The starting design is a nanobody aimed at a GAF domain-containing protein from Hymenobacteraceae. All structures and binding effects described here come from computation, and none has been measured.

Target sequence: MGPKTDNLKMMRNEVSTSDDFSNELRDFKAALETSGVHGALRYLNKRTPHRYTGFYKYDGDTLRNLAIYDKYDPNVQKGEDAPMAATYCSLLQKQQALEIFDATEDVRVKGIVLTPVTSYCGVLVRDTNGFPFGSLCHFDMKRCQPRSTDFPLLQAAAEILYQHLHAV

Starting nanobody: QVQLVESGGGLVQAGGSLRLSCAASGSIDDFGFQGWYRQAPGKERELVAAILLRDDKPYYADSVKGRFTISRDNAKNTVYLQMNSLKPEDTAVYYCAAILFFGIYSYWGQGTQVTVSS

A model of the two together, with the target as the first chain:
Amino acid sequence: MGPKTDNLKMMRNEVSTSDDFSNELRDFKAALETSGVHGALRYLNKRTPHRYTGFYKYDGDTLRNLAIYDKYDPNVQKGEDAPMAATYCSLLQKQQALEIFDATEDVRVKGIVLTPVTSYCGVLVRDTNGFPFGSLCHFDMKRCQPRSTDFPLLQAAAEILYQHLHAV
Amino acid sequence: QVQLVESGGGLVQAGGSLRLSCAASGSIDDFGFQGWYRQAPGKERELVAAILLRDDKPYYADSVKGRFTISRDNAKNTVYLQMNSLKPEDTAVYYCAAILFFGIYSYWGQGTQVTVSS
């Protein structure tokens, strides 16, 4: 029922967006508490069309995988380390967020970053002093539609995951 | 389908050298990088050195920089790891891998033992 649904959506947009973010963040925290980092990545991954969600640490010229969620093989929990130059995460070290809808057409990365990954949405993970620690990202071999990732949620998740990893 | 076969491991005294080889059967043209990982008993597997397959640019873990050199012979479809100034801490099983992207979708060799005695 298009018109009635559209009207209800418009009336609820601002309140629904605020309540939706708070509810999603609560549910993310619950997934983290119940199922660990992998379960938290699963929660984030269900909210994007990308196949993978990854949590990474910068270690010199190496990108260390801390955890991975694969939508098509959910039992995989850990990927391998990779050279920074083989990933779009290398570009995040100088910016807060990066969104690539189709790397074959994106002049920022075409012919510059050496990876077959076609779509990427990522945020920088910072330590408690505000310095770059790593990245939290969604990525795929397929292009994606613009605005397919909830960046406010991803940004908040990055901070929570850092705190979780370093909790006593 | 890709198969990787390592060779060149063995026992060597500290300060010595070894050269590992990784011959690939099949095409790796679509892969992002090929590299060497190592795993010591009781430790997680770690990246030691890698070569980006598009431009042959090498990368090294900090623990091996200046001592190890990775190189590629495209005609032989083979990647080499020259390991110099070996230390007992380099003792591990070394695995060759070809990695499609972001450390996932990989093919692995069976591993070759490197043992560095003091």

Numbering runs sequentially along each chain, not by an antibody scheme. The nanobody's CDR3 lays F101, F102 and I104 against a largely hydrophobic target surface that includes Y52, V117 and F139, while the backbones of F102 and G103 hydrogen-bond to target Y56 and E80. CDR1, CDR2 and part of the framework surround the target loop from E80 to P83, and CDR2 also reaches target L114. Framework R45 and K65 form salt bridges with target E80 and D61.

The first candidate combines L52P, L100W and Y105H. In CDR2, L52 rests on target P83, A86 and L114; in CDR3, L100 touches target P116 and Y105 hydrogen-bonds to target R51. The result is a far poorer predicted binder, and the start remains the running best. No reliable pose emerges. Proline may distort CDR2, or tryptophan may crowd its neighbours, but the effects cannot be separated.

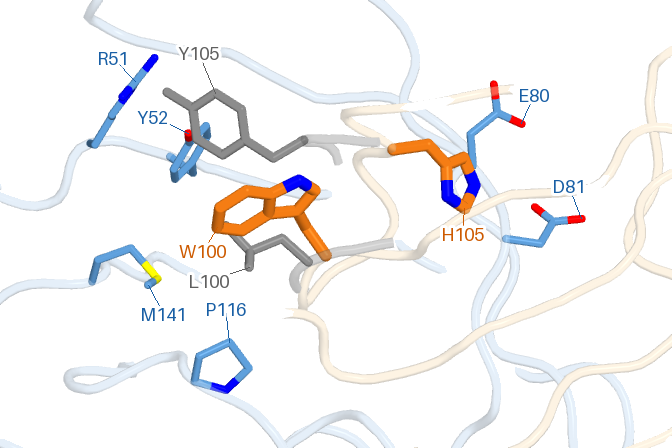
L100W and Y105H overlaid on the earlier pose near target R51, Y52 and P116, with old side chains gray, new ones orange and target residues blue. The close-ups each come from a single predicted structure, whose polar contacts are dashed; a bond that most other predictions lack is treated as absent in the text.

Next come D55H and I104T. D55 in CDR2 lies against target L114, and I104 packs on the rings of target Y52 and F139. Predicted binding is essentially unchanged, so neither substitution is kept. H55 still meets L114, whereas T104 only grazes Y52 and I68, and the hydrogen bond from F102 to target Y56 disappears. The level outcome is not explained by this thinner interface.

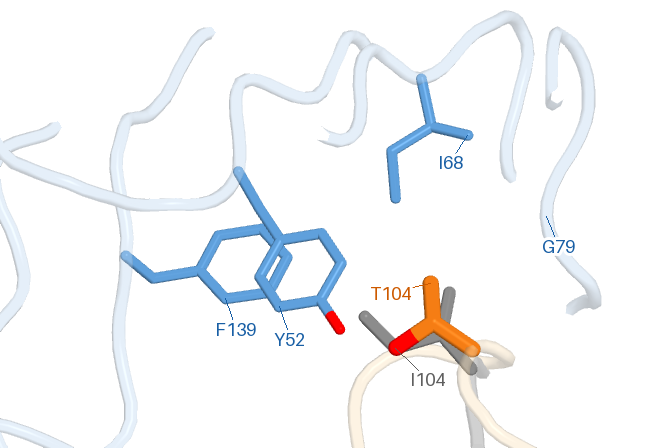
I104T beside target Y52, I68 and F139.

D30G, F102S and Y105F are tried together. D30 in CDR1 just brushes target P116, F102 sits among target T87, Y88, V117, Y120 and F139, and Y105 bonds to target R51. This candidate is inferior by the score and is dropped. Its placement is uncertain. Serine plausibly leaves too much of the hydrophobic site at 102 empty, though removing the hydroxyl at 105 could also matter.

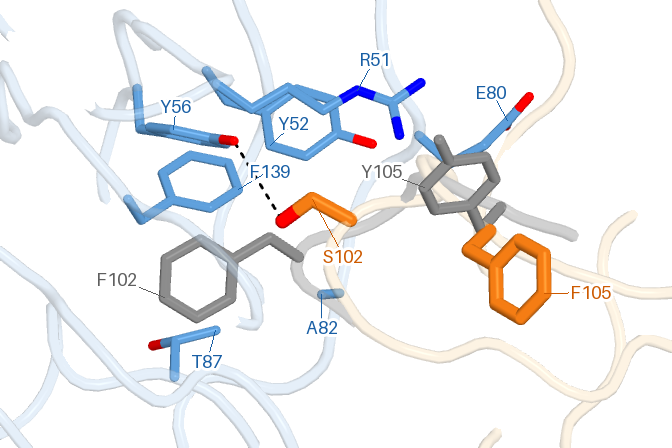
F102S and Y105F with target R51, Y56, T87 and F139.

F101S and F102P replace both neighbouring phenylalanines in CDR3. F101 spans target Y52, P116, V117, F139 and M141, and F102 supplies both packing and the backbone bond to target Y56. The pair is predicted to weaken binding and is set aside. S101 hardly reaches the target, P102 touches only A82, and G103 loses its bond to E80, although I104 picks up M141. The likely cause is lost hydrophobic surface together with an altered backbone, since proline has no amide hydrogen to donate.

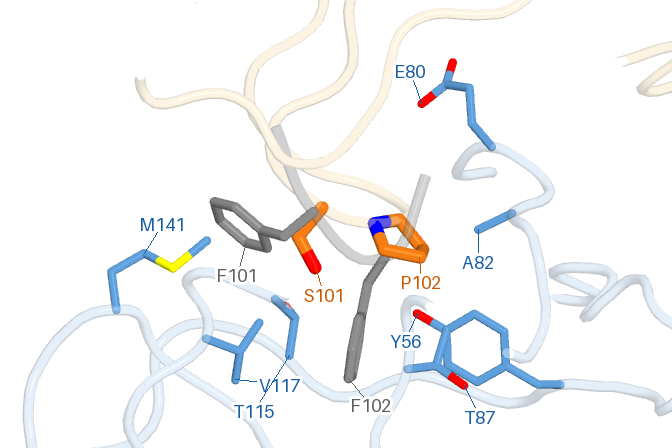
F101S and F102P near target Y56, A82, V117 and M141.

The following candidate alters CDR2 with L52P, R54K and D55A. All three original residues touch target L114, and L52 also covers P83 and A86. A predicted loss follows, and the start stands. The model cannot place this variant with confidence. Proline at 52 is shared with the first candidate, which makes it a suspect without isolating it.

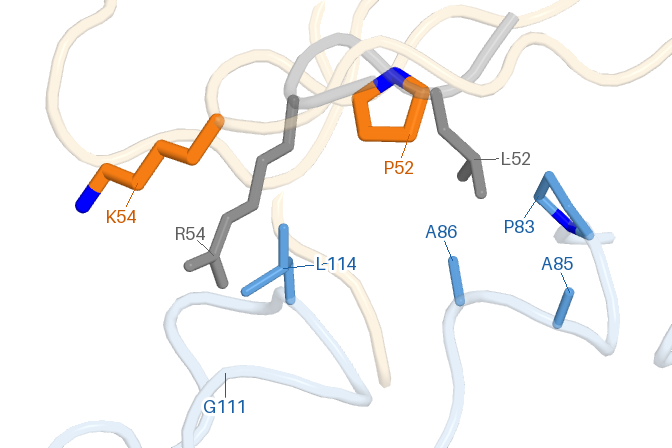
L52P and R54K near target P83, A86 and L114.

L52W and D55G enlarge the side chain that lies against target P83, A86 and L114, and remove another that leans on L114. The candidate is far inferior by the score and goes no further. There is no dependable pose to inspect. Tryptophan may be too large for the space leucine occupies, and glycine may loosen the loop.

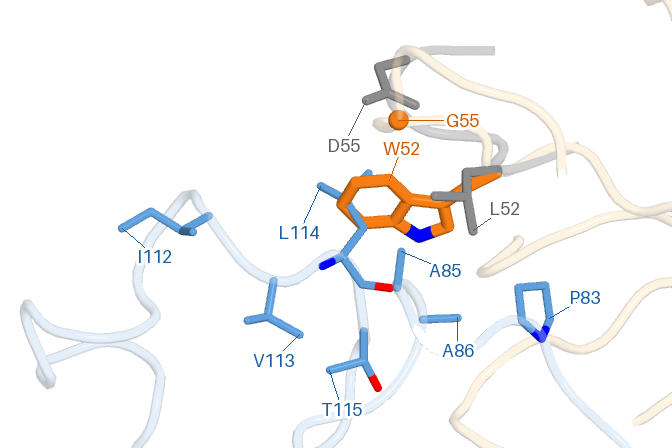
L52W and D55G overlaid on the earlier pose, near target P83, A86 and L114.

D55T, F101Y and G103N come next. D55 touches target L114, F101 lies on the patch around target V117 and M141, and G103 pairs backbone to backbone with target E80. This is a poorer predicted binder, so it is discarded. Its pose is unresolved. So close a backbone approach may leave little room for a side chain at 103, and a hydroxyl at 101 may suit the nonpolar patch badly.

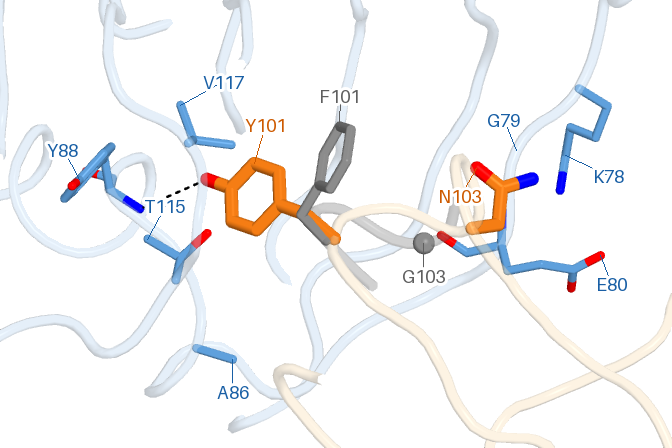
F101Y and G103N near target G79, E80 and V117.

Another candidate joins D30I, F33N and L52Y. D30 is only marginally in contact with target P116, but F33 in CDR1 covers target A82 and P83, and L52 meets P83 as well. Binding is predicted to weaken sharply, leaving the start in place. No trustworthy pose is found. A polar residue at 33 and a bulkier one at 52 could both upset the nonpolar cradle around P83.

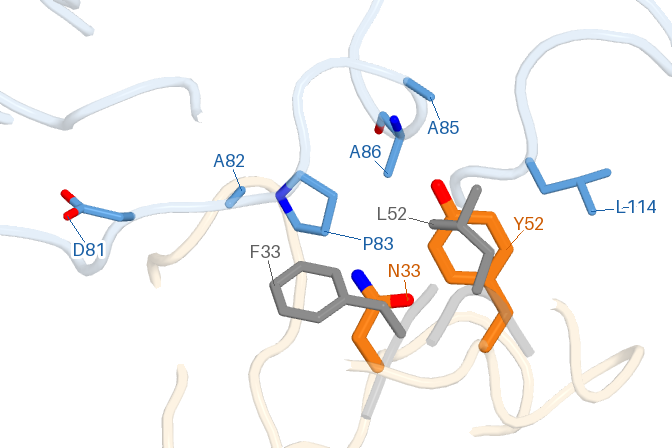
F33N and L52Y around target A82, P83 and A86.

G32N is paired with F102M. G32 in CDR1 scarcely reaches target P116, while F102 occupies the site by target T87 and F139. The candidate is a better predicted binder and becomes the running best, carrying both substitutions forward. N32 hydrogen-bonds to the backbone of target L114, though D55 loses its contact with that residue. M102 keeps the backbone bond to Y56 and packs on Y56, T87 and F139. Either the added polar contact or methionine's flexible fit could account for the gain.

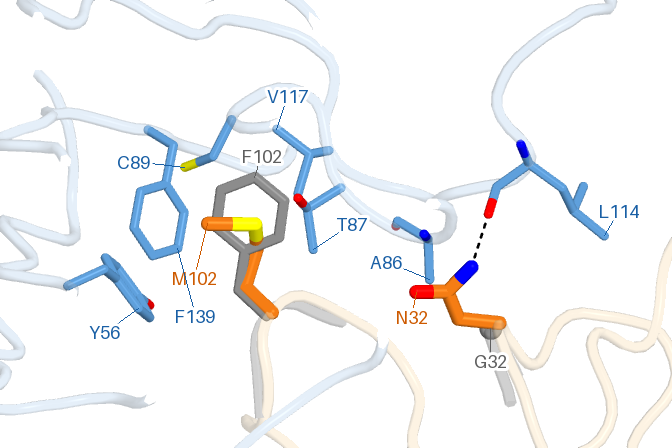
G32N and F102M with target Y56, T87, L114 and F139.

On that background, I99V and Y105H modify CDR3. I99 has no persistent contact with the target, and Y105 hydrogen-bonds to target R51. The outcome is a large predicted gain, and this becomes the running best. V99 also stays clear of the target, but H105 now packs on and hydrogen-bonds to target Y52. In CDR2, R54 gains target P116 and D55 regains L114, which suggests a subtle resettling of the nanobody that either substitution might cause. Y105H was also in the first candidate, so that loss may have come from its companions or the different background.

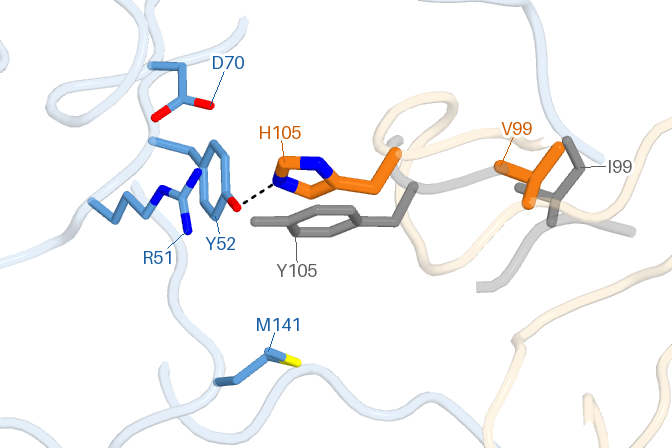
I99V and Y105H with target R51, Y52 and M141.

F31I, F101P and I104V are then applied. F31 in CDR1 makes no steady contact, F101 covers the patch from target Y52 to M141, and I104 sits on target Y52, I68 and F139. The combination is superior by the score, and all three enter the running best. I31 lightly touches P116, P101 retains P116, V117 and M141, and V104 keeps isoleucine's partners. M102 gains target L63, while H105 lets go of target Y52 and L52 of target A85. Proline may hold CDR3 in a favorable shape, but no substitution can be credited alone. The aromatic ring at 101 and the H105 bond both appear dispensable.

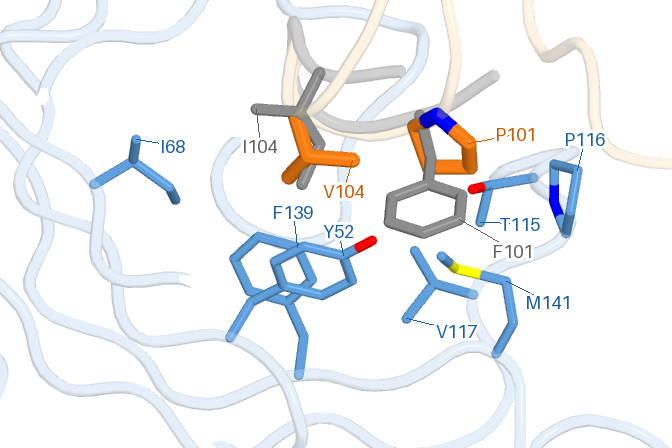
F101P and I104V against target Y52, I68, P116, V117 and F139.

The next candidate carries D30G and M102Q. D30 skims target P116, and M102 packs on target Y56, L63, T87, C89 and F139. The two designs are about level by the score, so the running best is retained. G30 is just as peripheral as aspartate. Q102 preserves the backbone bond and the packing on Y56, T87 and F139, but not on L63 or C89. Glutamine is close to methionine in length, so reach may matter here more than strict hydrophobicity.

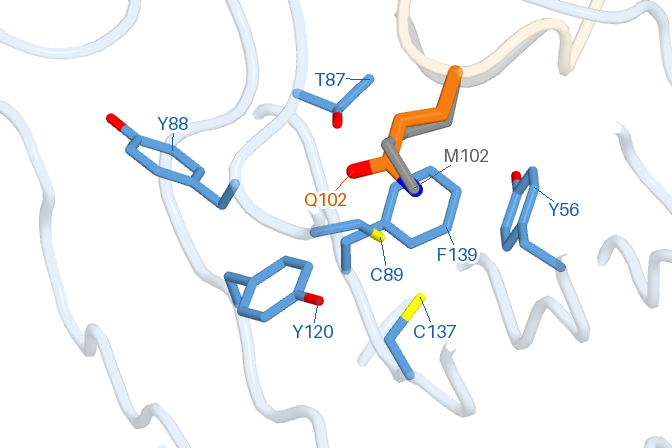
M102Q among target Y56, T87, C89 and F139.

P101S, made alone, replaces the proline that rests on target P116, V117 and M141. It is predicted to weaken binding greatly and is not adopted. Serine hydrogen-bonds to target T115 but gives up that packing, while N32 gains T115 and L52 regains target A85. These additions apparently cannot replace nonpolar contact at 101. Lost rigidity may contribute, though phenylalanine also served here without proline's constraint.

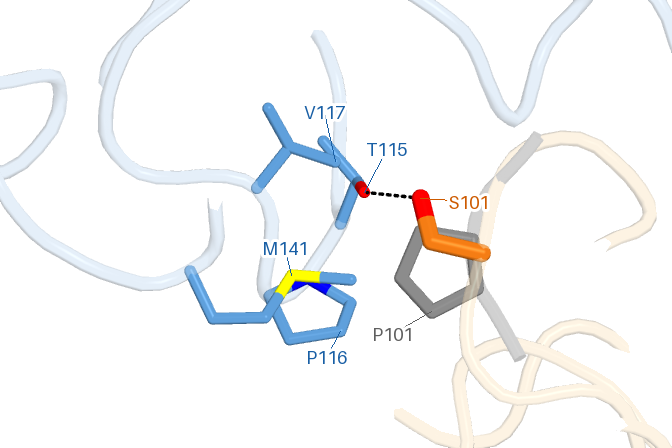
P101S beside target T115, P116, V117 and M141.

S106A removes a hydroxyl from a CDR3 residue that only grazes target E80. The substitution is predicted to strengthen binding and joins the running best. A106 touches E80 just as lightly, so the contacts offer no explanation; an effect on the loop's own conformation is possible.

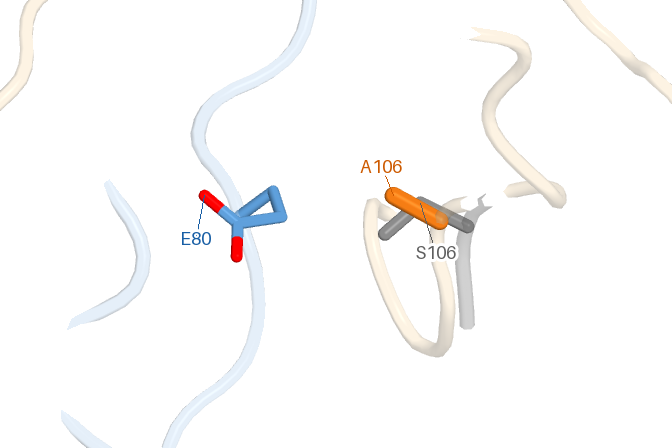
S106A near target E80.

R54N and G103A are tested together. R54 now lies along target L114, T115 and P116 and hydrogen-bonds to the T115 backbone, and G103 still pairs with target E80. The predicted loss is large, and the running best is unchanged. No confident placement is obtained. Asparagine probably lacks arginine's reach, and even a methyl group at 103 may obstruct the backbone pairing, but either could be responsible.

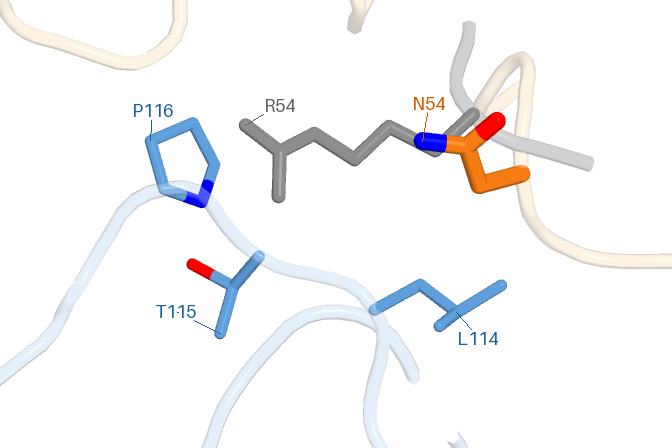
R54N overlaid on the earlier pose, beside target L114, T115 and P116.

The best design overall carries F31I, G32N, I99V, F101P, F102M, I104V, Y105H and S106A. It is a far better predicted binder than the start, with a confidently modelled interface.

Final nanobody: QVQLVESGGGLVQAGGSLRLSCAASGSIDDINFQGWYRQAPGKERELVAAILLRDDKPYYADSVKGRFTISRDNAKNTVYLQMNSLKPEDTAVYYCAAVLPMGVHAYWGQGTQVTVSS

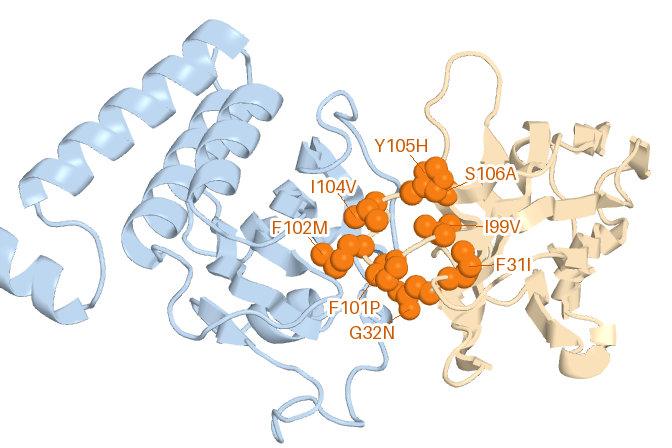
The whole final complex, with the target pale blue, the nanobody pale orange and side chains that differ from the start shown as orange spheres.

For this target, the predictions favor a CDR3 that combines fitted packing with backbone hydrogen bonds. Position 101 wants nonpolar contact with target P116, V117 and M141, which proline provides. Position 102 suits a long side chain such as methionine against target Y56, T87 and F139, with its backbone free to bond to Y56. Glycine at 103 keeps the pairing with target E80, and valine at 104 is enough to cover target Y52, I68 and F139.

Around that core, the favored design keeps F33, L47 and L52 on target P83, and N32 and R54 along the target loop from L114 to P116. Framework R45, K65 and E44 pair with target E80, D61 and R64, though these were never varied. Positions 30 and 55 look more permissive. The clearest thing to avoid is serine at 101. Serine or proline at 102, any side chain at 103, proline or an aromatic at 52, and replacements for F33 or R54 also accompany predicted losses, but only in combination with other substitutions, so those cautions are less certain.